# Tuning a nanobody against small nuclear ribonucleoprotein E

The target was small nuclear ribonucleoprotein E from teleost fish, one of the Sm proteins that form a ring around spliceosomal RNAs.

Target sequence: MAYRGQGQKVQKVMVQPINLIFRYLQNRSRIQVWLYEQVNMRIEGCIIGFDEYMNLVLDDAEEVHMKTKNRKPLGRIMLKGDNITLLQSVSN

Starting nanobody (VHH): QVQLVESGGGLVQPGGSLRLSCAASGFISDRSIFAWFRQAPGKEREGVSWLILRTGKTTYVDSVKDRFTISRHNANNTVYLQMNMLKPEDTAIYYCAALGSRSGDPFRPSDIYWGQGTQVTVSS

Co-folded model of the target and the binder:
Amino acid sequence: MAYRGQGQKVQKVMVQPINLIFRYLQNRSRIQVWLYEQVNMRIEGCIIGFDEYMNLVLDDAEEVHMKTKNRKPLGRIMLKGDNITLLQSVSN
Amino acid sequence: QVQLVESGGGLVQPGGSLRLSCAASGFISDRSIFAWFRQAPGKEREGVSWLILRTGKTTYVDSVKDRFTISRHNANNTVYLQMNMLKPEDTAIYYCAALGSRSGDPFRPSDIYWGQGTQVTVSS
């Protein structure tokens, strides 16, 4: 990510707010995870753990294909923090 | 297990400074993450600042950025929160928290340990 006007910078994935991870873990929120340089597919799942590298353990995870809306069950997975761009709650 | 004891709370005037301490005992490893949370009257507990021991990286919520500093003295497993330019809205019970890890397993909710809290009051 590059400079975008005076004083603005795009933060890397490793600076994702740890407070969001704490909140989602404590609330057992189902989240949608946006992946670095991947616009056609996202991962959904419930956060059940994380580590000091901000890798996430998701339970009941699914691949969600954004154009087709198809879902592929993945079960329990670990997502590497470096691949995560954004975390978002899917509960209403 | 990990035990955490906060100290350093008190009454302070707006614009003043206060330094909170969190003494940690029990198992602490390089994987551990220390955090400060606060709970204002009538509000939910919210995270304020984090320190990742492995990297030394610190993180702050926007409302305290540039006013609060989280730090650690390596020799005694004590984590500090230096609070400057205090405002009435900083009034809260401040809690120290730690993720105490065993081995290489990811942290679960049960791996979060909490102190008893210390009151900070900023008089208007």
């Amino acid at each position: 990510m590059a400079y975008r006007g005076q004083g603005q910078k795009v933060q890397k994935v490793m600076v994702q707010p740890i407070n969001l991870i704490f909140r989602y873990l404590q609330n057992r929120s189902r989240i949608q995870v946006w992946l670095y340089e991947q616009v056609n597919m996202r991962i959904e799942g419930c956060i059940i753990g994380f580590d000091e590298y901000m890798n996430l353990v998701l339970d009941d995870a699914e691949e969600v294909h954004m154009k087709t809306k198809n879902r592929k069950p993945l079960g329990r997975i670990m997502l590497k923090g470096d691949n995560i761009t954004l975390l978002q709650s899917v509960s209403n | 297990q990990v035990q955490l004891v906060e100290s350093g709370g008190g009454l302070v005037q707006p614009g003043g400074s206060l330094r909170l301490s969190c003494a940690a005992s029990g198992f602490i490893s390089d994987r551990s993450i220390f955090a400060w949370f606060r709970q204002a009257p009538g509000k939910e507990r919210e995270g304020v600042s984090w320190l990742i021991l492995r990297t030394g990286k610190t993180t702050y919520v926007d409302s305290v950025k540039d006013r609060f500093t989280i730090s650690r003295h390596n020799a005694n497993n004590t984590v500090y929160l230096q609070m400057n330019m205090l405002k009435p809205e900083d009034t809260a019970i401040y809690y120290c928290a730690a993720l105490g890890s065993r081995s290489g397993d990811p942290f679960r909710p049960s791996d979060i340990y909490w102190g008893q809290g210390t009151q900070v009051t900023v008089s208007s």

The site on the target combined helix residues (I18, N19, F22, L25, Q26), strand residues (I48 to D51, M54, V57) and loop residues (R28, E52, Y53). Numbering runs sequentially along each chain and follows no antibody scheme.

Every structure here was modeled, and every verdict on binding is a prediction drawn from that modeling, with nothing measured. A script chose the substitutions and applied them to the baseline, meaning the best design up to that point.

## R31I + L99S

In the starting binder, R31 of CDR1 formed a salt bridge with target E52, and L99 of CDR3 lay against target F22 and F50. The model rated this variant less likely to bind and could not place it reliably. Losing the charge pair, the hydrophobic contact or both may have been responsible.

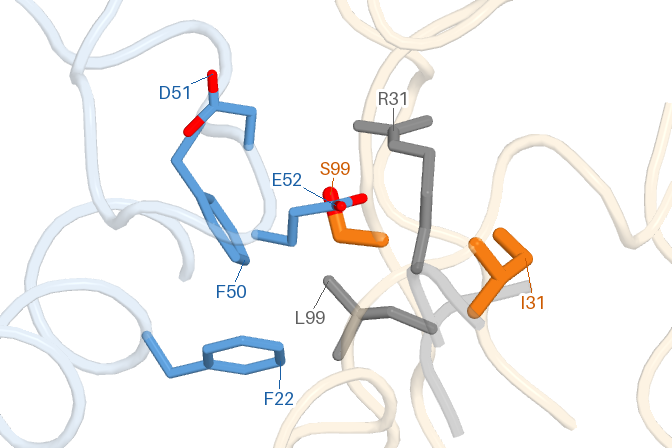
R31I and L99S are shown near target F22, F50 and E52, with old side chains gray, new ones orange and target residues blue. The close-ups each come from a single predicted structure, whose polar contacts are dashed; the discussion ignores those that don't recur across predictions.

## I52A + P106S

The binder's I52, in CDR2, only grazed target E52 and M54, while P106 in CDR3 rested on target F50 and V57. Predicted binding became less likely, and no dependable pose emerged. A polar serine plausibly suited that hydrophobic patch poorly, though the smaller alanine may also have mattered.

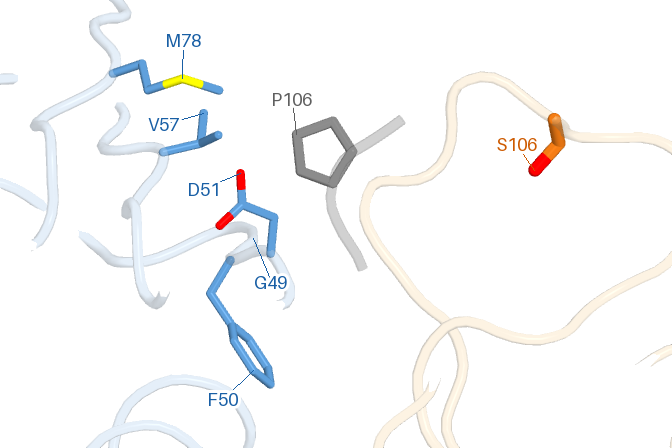
P106S is overlaid on the baseline's pose, near target G49, F50 and V57.

## R31K + L99T

These substitutions again replaced the arginine paired with target E52 and the leucine against target F22 and F50. By the model, the variant was about as likely to bind as the baseline, which stayed in place. K31 touched E52 without a salt bridge, and T99 scarcely reached the two rings. Binder W50 picked up target Q16, while binder F107 lost E52. Neither original side chain seemed indispensable in this setting.

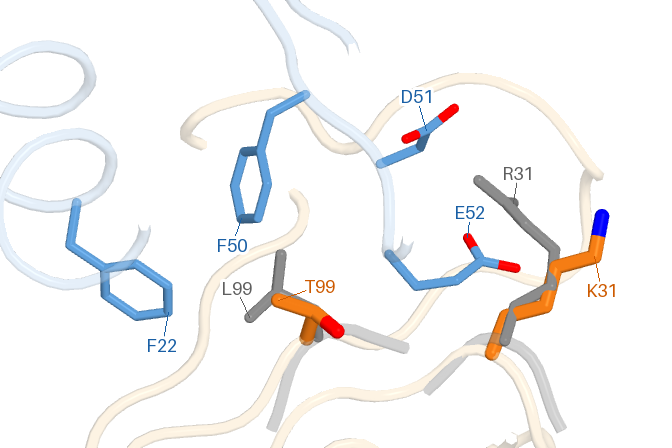
R31K and L99T appear beside target F22, F50 and E52.

## R102P + D105R + P109I

All three positions were in CDR3. R102 and D105 had no stable contact with the target, and P109 leaned on target L25. This variant came out more likely to bind in the model and became the baseline.

I109 reached target Q26, and binder T59 gained a contact with target I18, while P102 and R105 made no lasting contact. Isoleucine may have fitted the helix better, but moving a proline could also have reshaped the loop, so the credit could not be assigned.

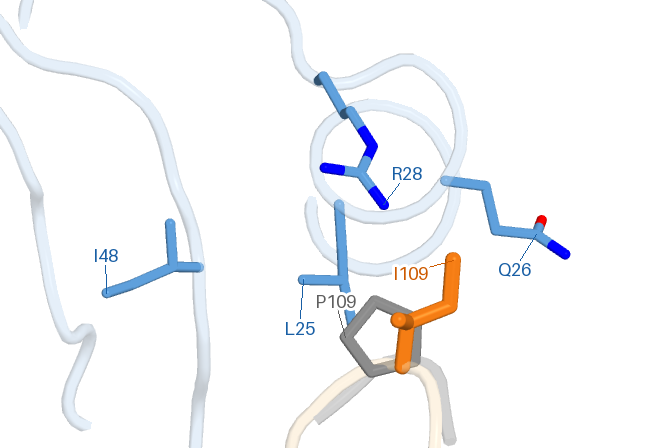
P109I is shown with target L25, Q26, R28 and I48.

## L99F + G100A

Binder L99 sat against target F22 and F50, and its CDR3 neighbor G100 had no consistent target partner. The modeled likelihood of binding rose, and both substitutions were carried forward. F99 met the same two rings, A100 still had no steady partner, and the T59 contact disappeared. Aromatic packing or a stiffer loop without glycine could each explain the gain.

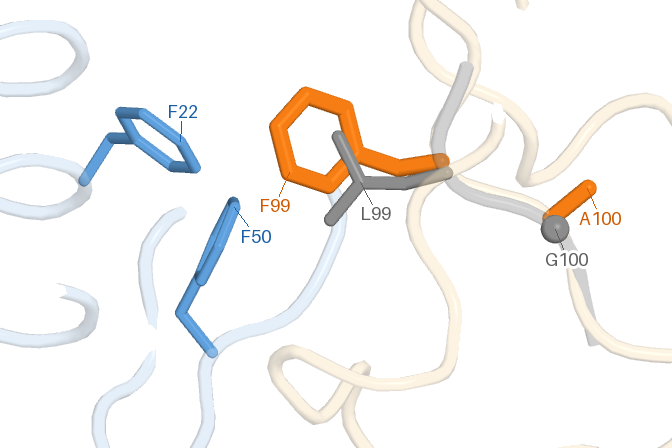
L99F and G100A are drawn with target F22 and F50.

## T58E + F99L

T58 in CDR2 made no regular target contact, and binder F99 touched target F22 and F50. The predicted chance of binding was essentially unchanged, so the baseline was kept. L99 contacted both rings and E58 found no partner. Binder T59 regained target I18, while binder I109 lost a contact with target L25. Unless T58E masked a loss, leucine served about as well as phenylalanine.

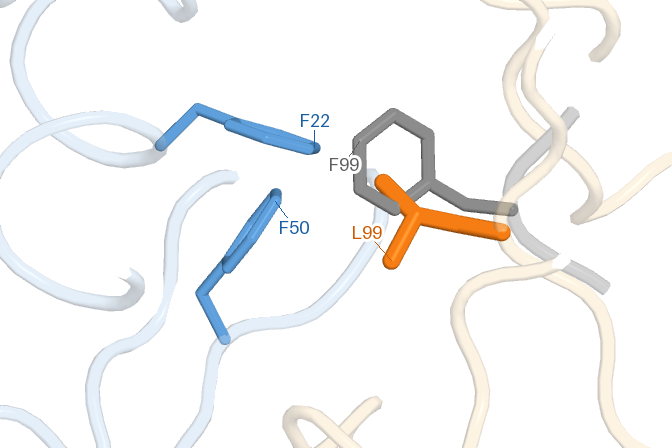
F99L is shown next to target F22 and F50.

## R54Q + I109N

R54 in CDR2 made a salt bridge to target E52 and a hydrogen bond to target Y53. In this baseline, binder I109 covered target F22, L25 and Q26. The model judged the variant less likely to bind.

Q54 had no sustained contact. N109 stayed against L25 and Q26 and hydrogen-bonded to the L25 backbone, but left F22. The new bond apparently did not repay the lost charge pair and nonpolar surface.

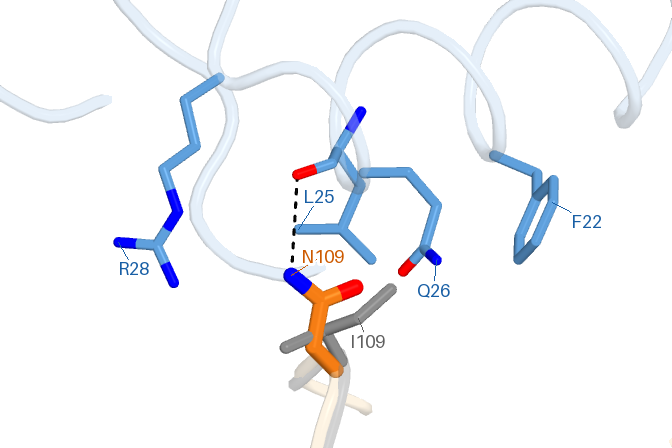
I109N appears with target F22, L25, Q26 and R28.

## F99I + F107R

Binder F99 contacted target F22 and F50. F107, also in CDR3, lay over target F50 and D51 and shared a backbone hydrogen bond with F50. Binding was predicted to be far less likely, and the variant had no trustworthy pose. Removing two aromatic rings while bringing a charge close to F50 may have disrupted the hydrophobic center.

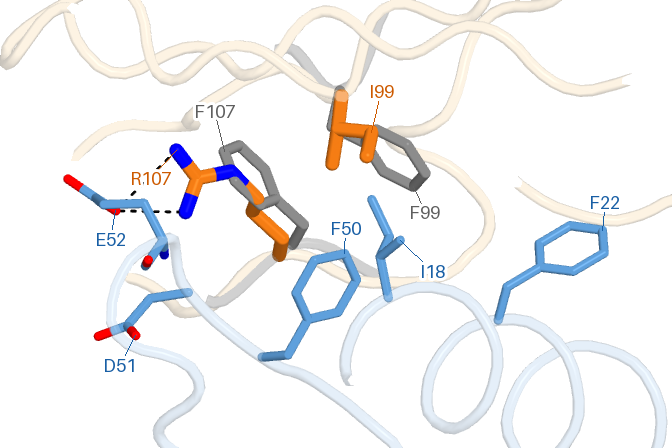
F99I and F107R are shown near target F22, F50, D51 and E52.

## R31Y + I109K

Binder R31 was paired with target E52, and binder I109 lay along target F22, L25 and Q26. With these substitutions, the design was less likely to bind, by the model. Y31 touched E52 but could not form a salt bridge. K109 kept only Q26, adding a hydrogen bond to its backbone. As with asparagine, an extra polar bond at 109 seemed insufficient to offset the combined losses.

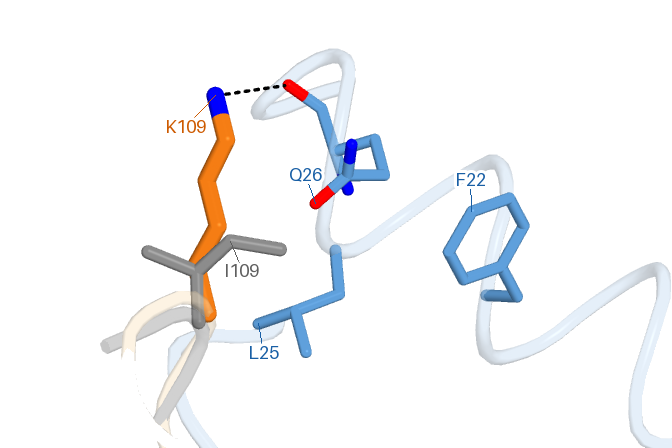
I109K is drawn beside target F22, L25 and Q26.

## F99Y + I112V

Both CDR3 residues touched target F22, and F99 also touched target F50. The computed likelihood of binding fell. Y99 and V112 kept the same partners, so the contacts did not explain the drop. A partly buried hydroxyl or looser packing by the shorter valine were possible causes.

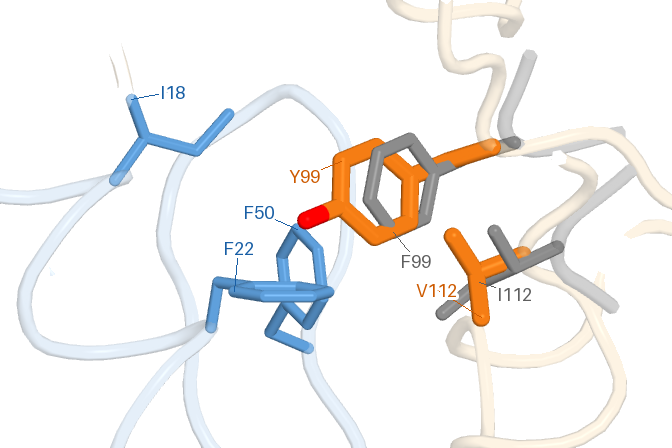
F99Y and I112V are shown with target I18, F22 and F50.

## I33N + I52E + R54A

I33 in CDR1 contacted target I18 and E52. Binder I52 brushed target E52 and M54, and binder R54 engaged target E52 and Y53. The model found this variant far less likely to bind and settled on no clear pose. Adding an acid while removing a base near E52 probably created repulsion, and asparagine offered less hydrophobic surface to I18.

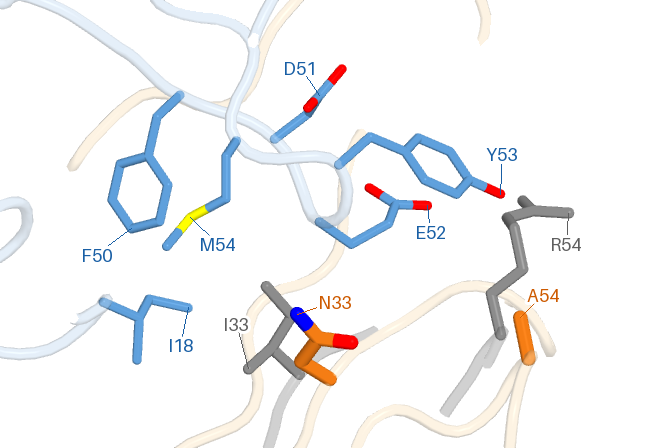
I33N and R54A appear near target I18, E52, Y53 and M54.

## F99L + P106I

Binder F99 lay against target F22 and F50, and binder P106 against target F50 and V57. The pair made binding more likely in the model, and this variant became the baseline.

L99 kept both rings, and I106 added target G49 to proline's contacts. Binder R54 lost its hydrogen bond to target Y53, and binder I109 lost target L25. Since F99L had been roughly neutral alongside T58E, fuller coverage of the strand by I106 was the likelier cause, although it was never tested alone.

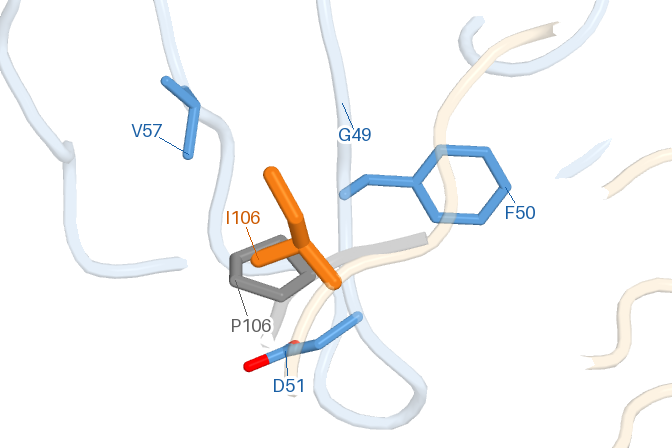
P106I is shown with target G49, F50, D51 and V57.

## L99V + R108M

Binder L99 touched target F22 and F50, while R108 in CDR3 only skimmed target L25, I48 and G49. The prediction was that this variant was less likely to bind. V99 retained both rings, M108 settled on I48, and some contacts returned elsewhere. However, binder W50 lost target F22 and its hydrogen bond to target N19, which suggested an unfavorable shift against the helix.

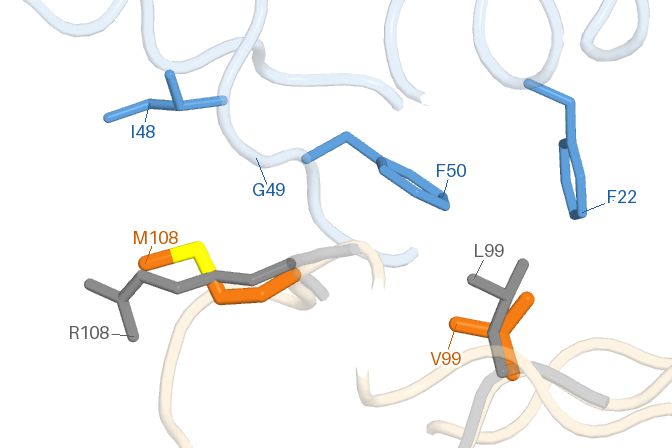
L99V and R108M are drawn with target F22, I48, G49 and F50.

## W50V + F107R

W50 in CDR2 spanned target I18, N19 and F22 and hydrogen-bonded to N19. Binder F107 touched target D51 and E52 and bonded to the backbone of target F50. Modeled binding became far less likely.

V50 reached only I18. R107 kept the backbone bond and gained a salt bridge to E52, but binder R31 and R54 no longer packed against that glutamate. Valine was probably too small to replace tryptophan, and the new arginine may have competed with E52's existing partners.

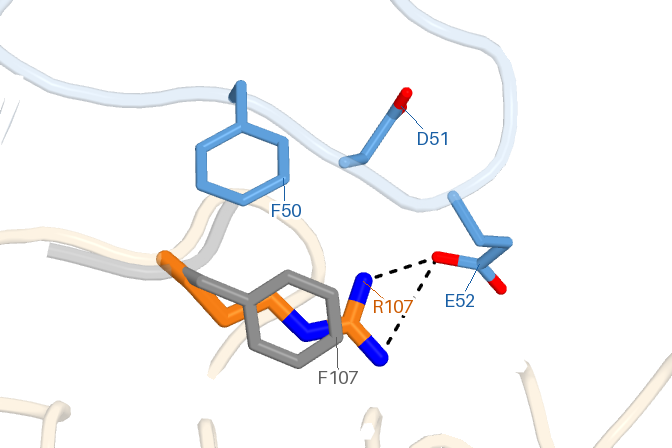
F107R appears beside target F50, D51 and E52.

## R31K + L99I

Binder R31 still had its salt bridge to target E52, and binder L99 touched target F22 and F50. This combination was far less likely to bind, according to the model. K31 hardly reached E52, and I99 kept only F50. Binder W50 lost F22 and its bond to target N19, and binder R54 lost its packing against E52.

R31K had been tolerated with L99T in the starting design, so isoleucine's particular shape or the altered CDR3 may have made the difference.

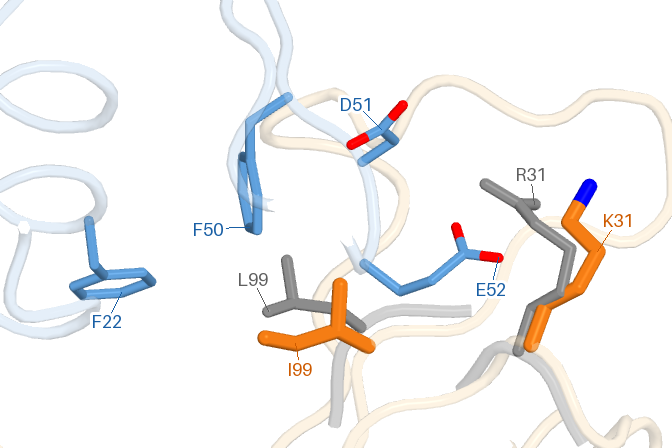
R31K and L99I are shown near target F22, F50 and E52.

## R31K + W50K

Binder R31 paired with target E52, and binder W50 covered target I18, N19 and F22. The predicted chance of binding dropped steeply, and no reliable pose was found. A flexible, charged lysine was probably a poor substitute for the broad indole ring, though R31K may have contributed.

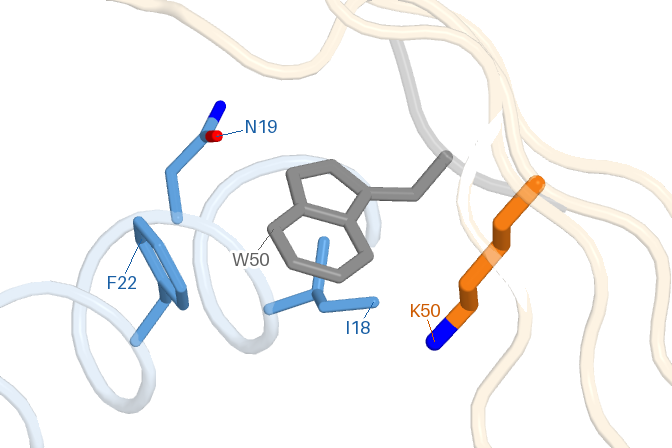
W50K is drawn with target I18, N19 and F22.

## The final design and what the target favors

The best design was the baseline reached with F99L + P106I. It differed from the start by G100A + R102P + D105R + P106I + P109I, had a confidently modeled interface, and was predicted to be far more likely to bind.

Final sequence: QVQLVESGGGLVQPGGSLRLSCAASGFISDRSIFAWFRQAPGKEREGVSWLILRTGKTTYVDSVKDRFTISRHNANNTVYLQMNMLKPEDTAIYYCAALASPSGRIFRISDIYWGQGTQVTVSS

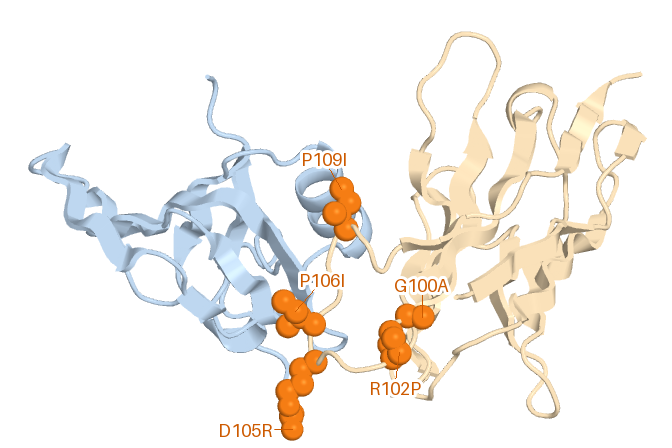
The whole final complex is shown with the target pale blue, the binder pale orange and side chains that differ from the start as orange spheres.

The predictions favored a hydrophobic center around target F22 and F50. In the final design, binder F37, W50, L99, I112 and W114 surrounded F22. Position 99 did best with leucine or phenylalanine, although threonine was tolerated once. Tryptophan at binder position 50 both covered the helix and hydrogen-bonded to target N19.

Along CDR3, the preferred combination had isoleucine at 106 against target G49, F50 and V57, phenylalanine at 107 with its backbone bonded to target F50, and isoleucine at 109 against target Q26. Around target E52, the model favored arginines at binder positions 31 and 54, with nonpolar I33 and I52 beside them.

Because substitutions always came in groups, the cautions are inferences. The predictions argued against replacing binder W50 with a small or charged residue, putting polar or charged side chains at 106, 107 or 109, and removing positive charge or adding an acid near target E52. They also gave no support to trading broad hydrophobic contact for one more hydrogen bond or salt bridge.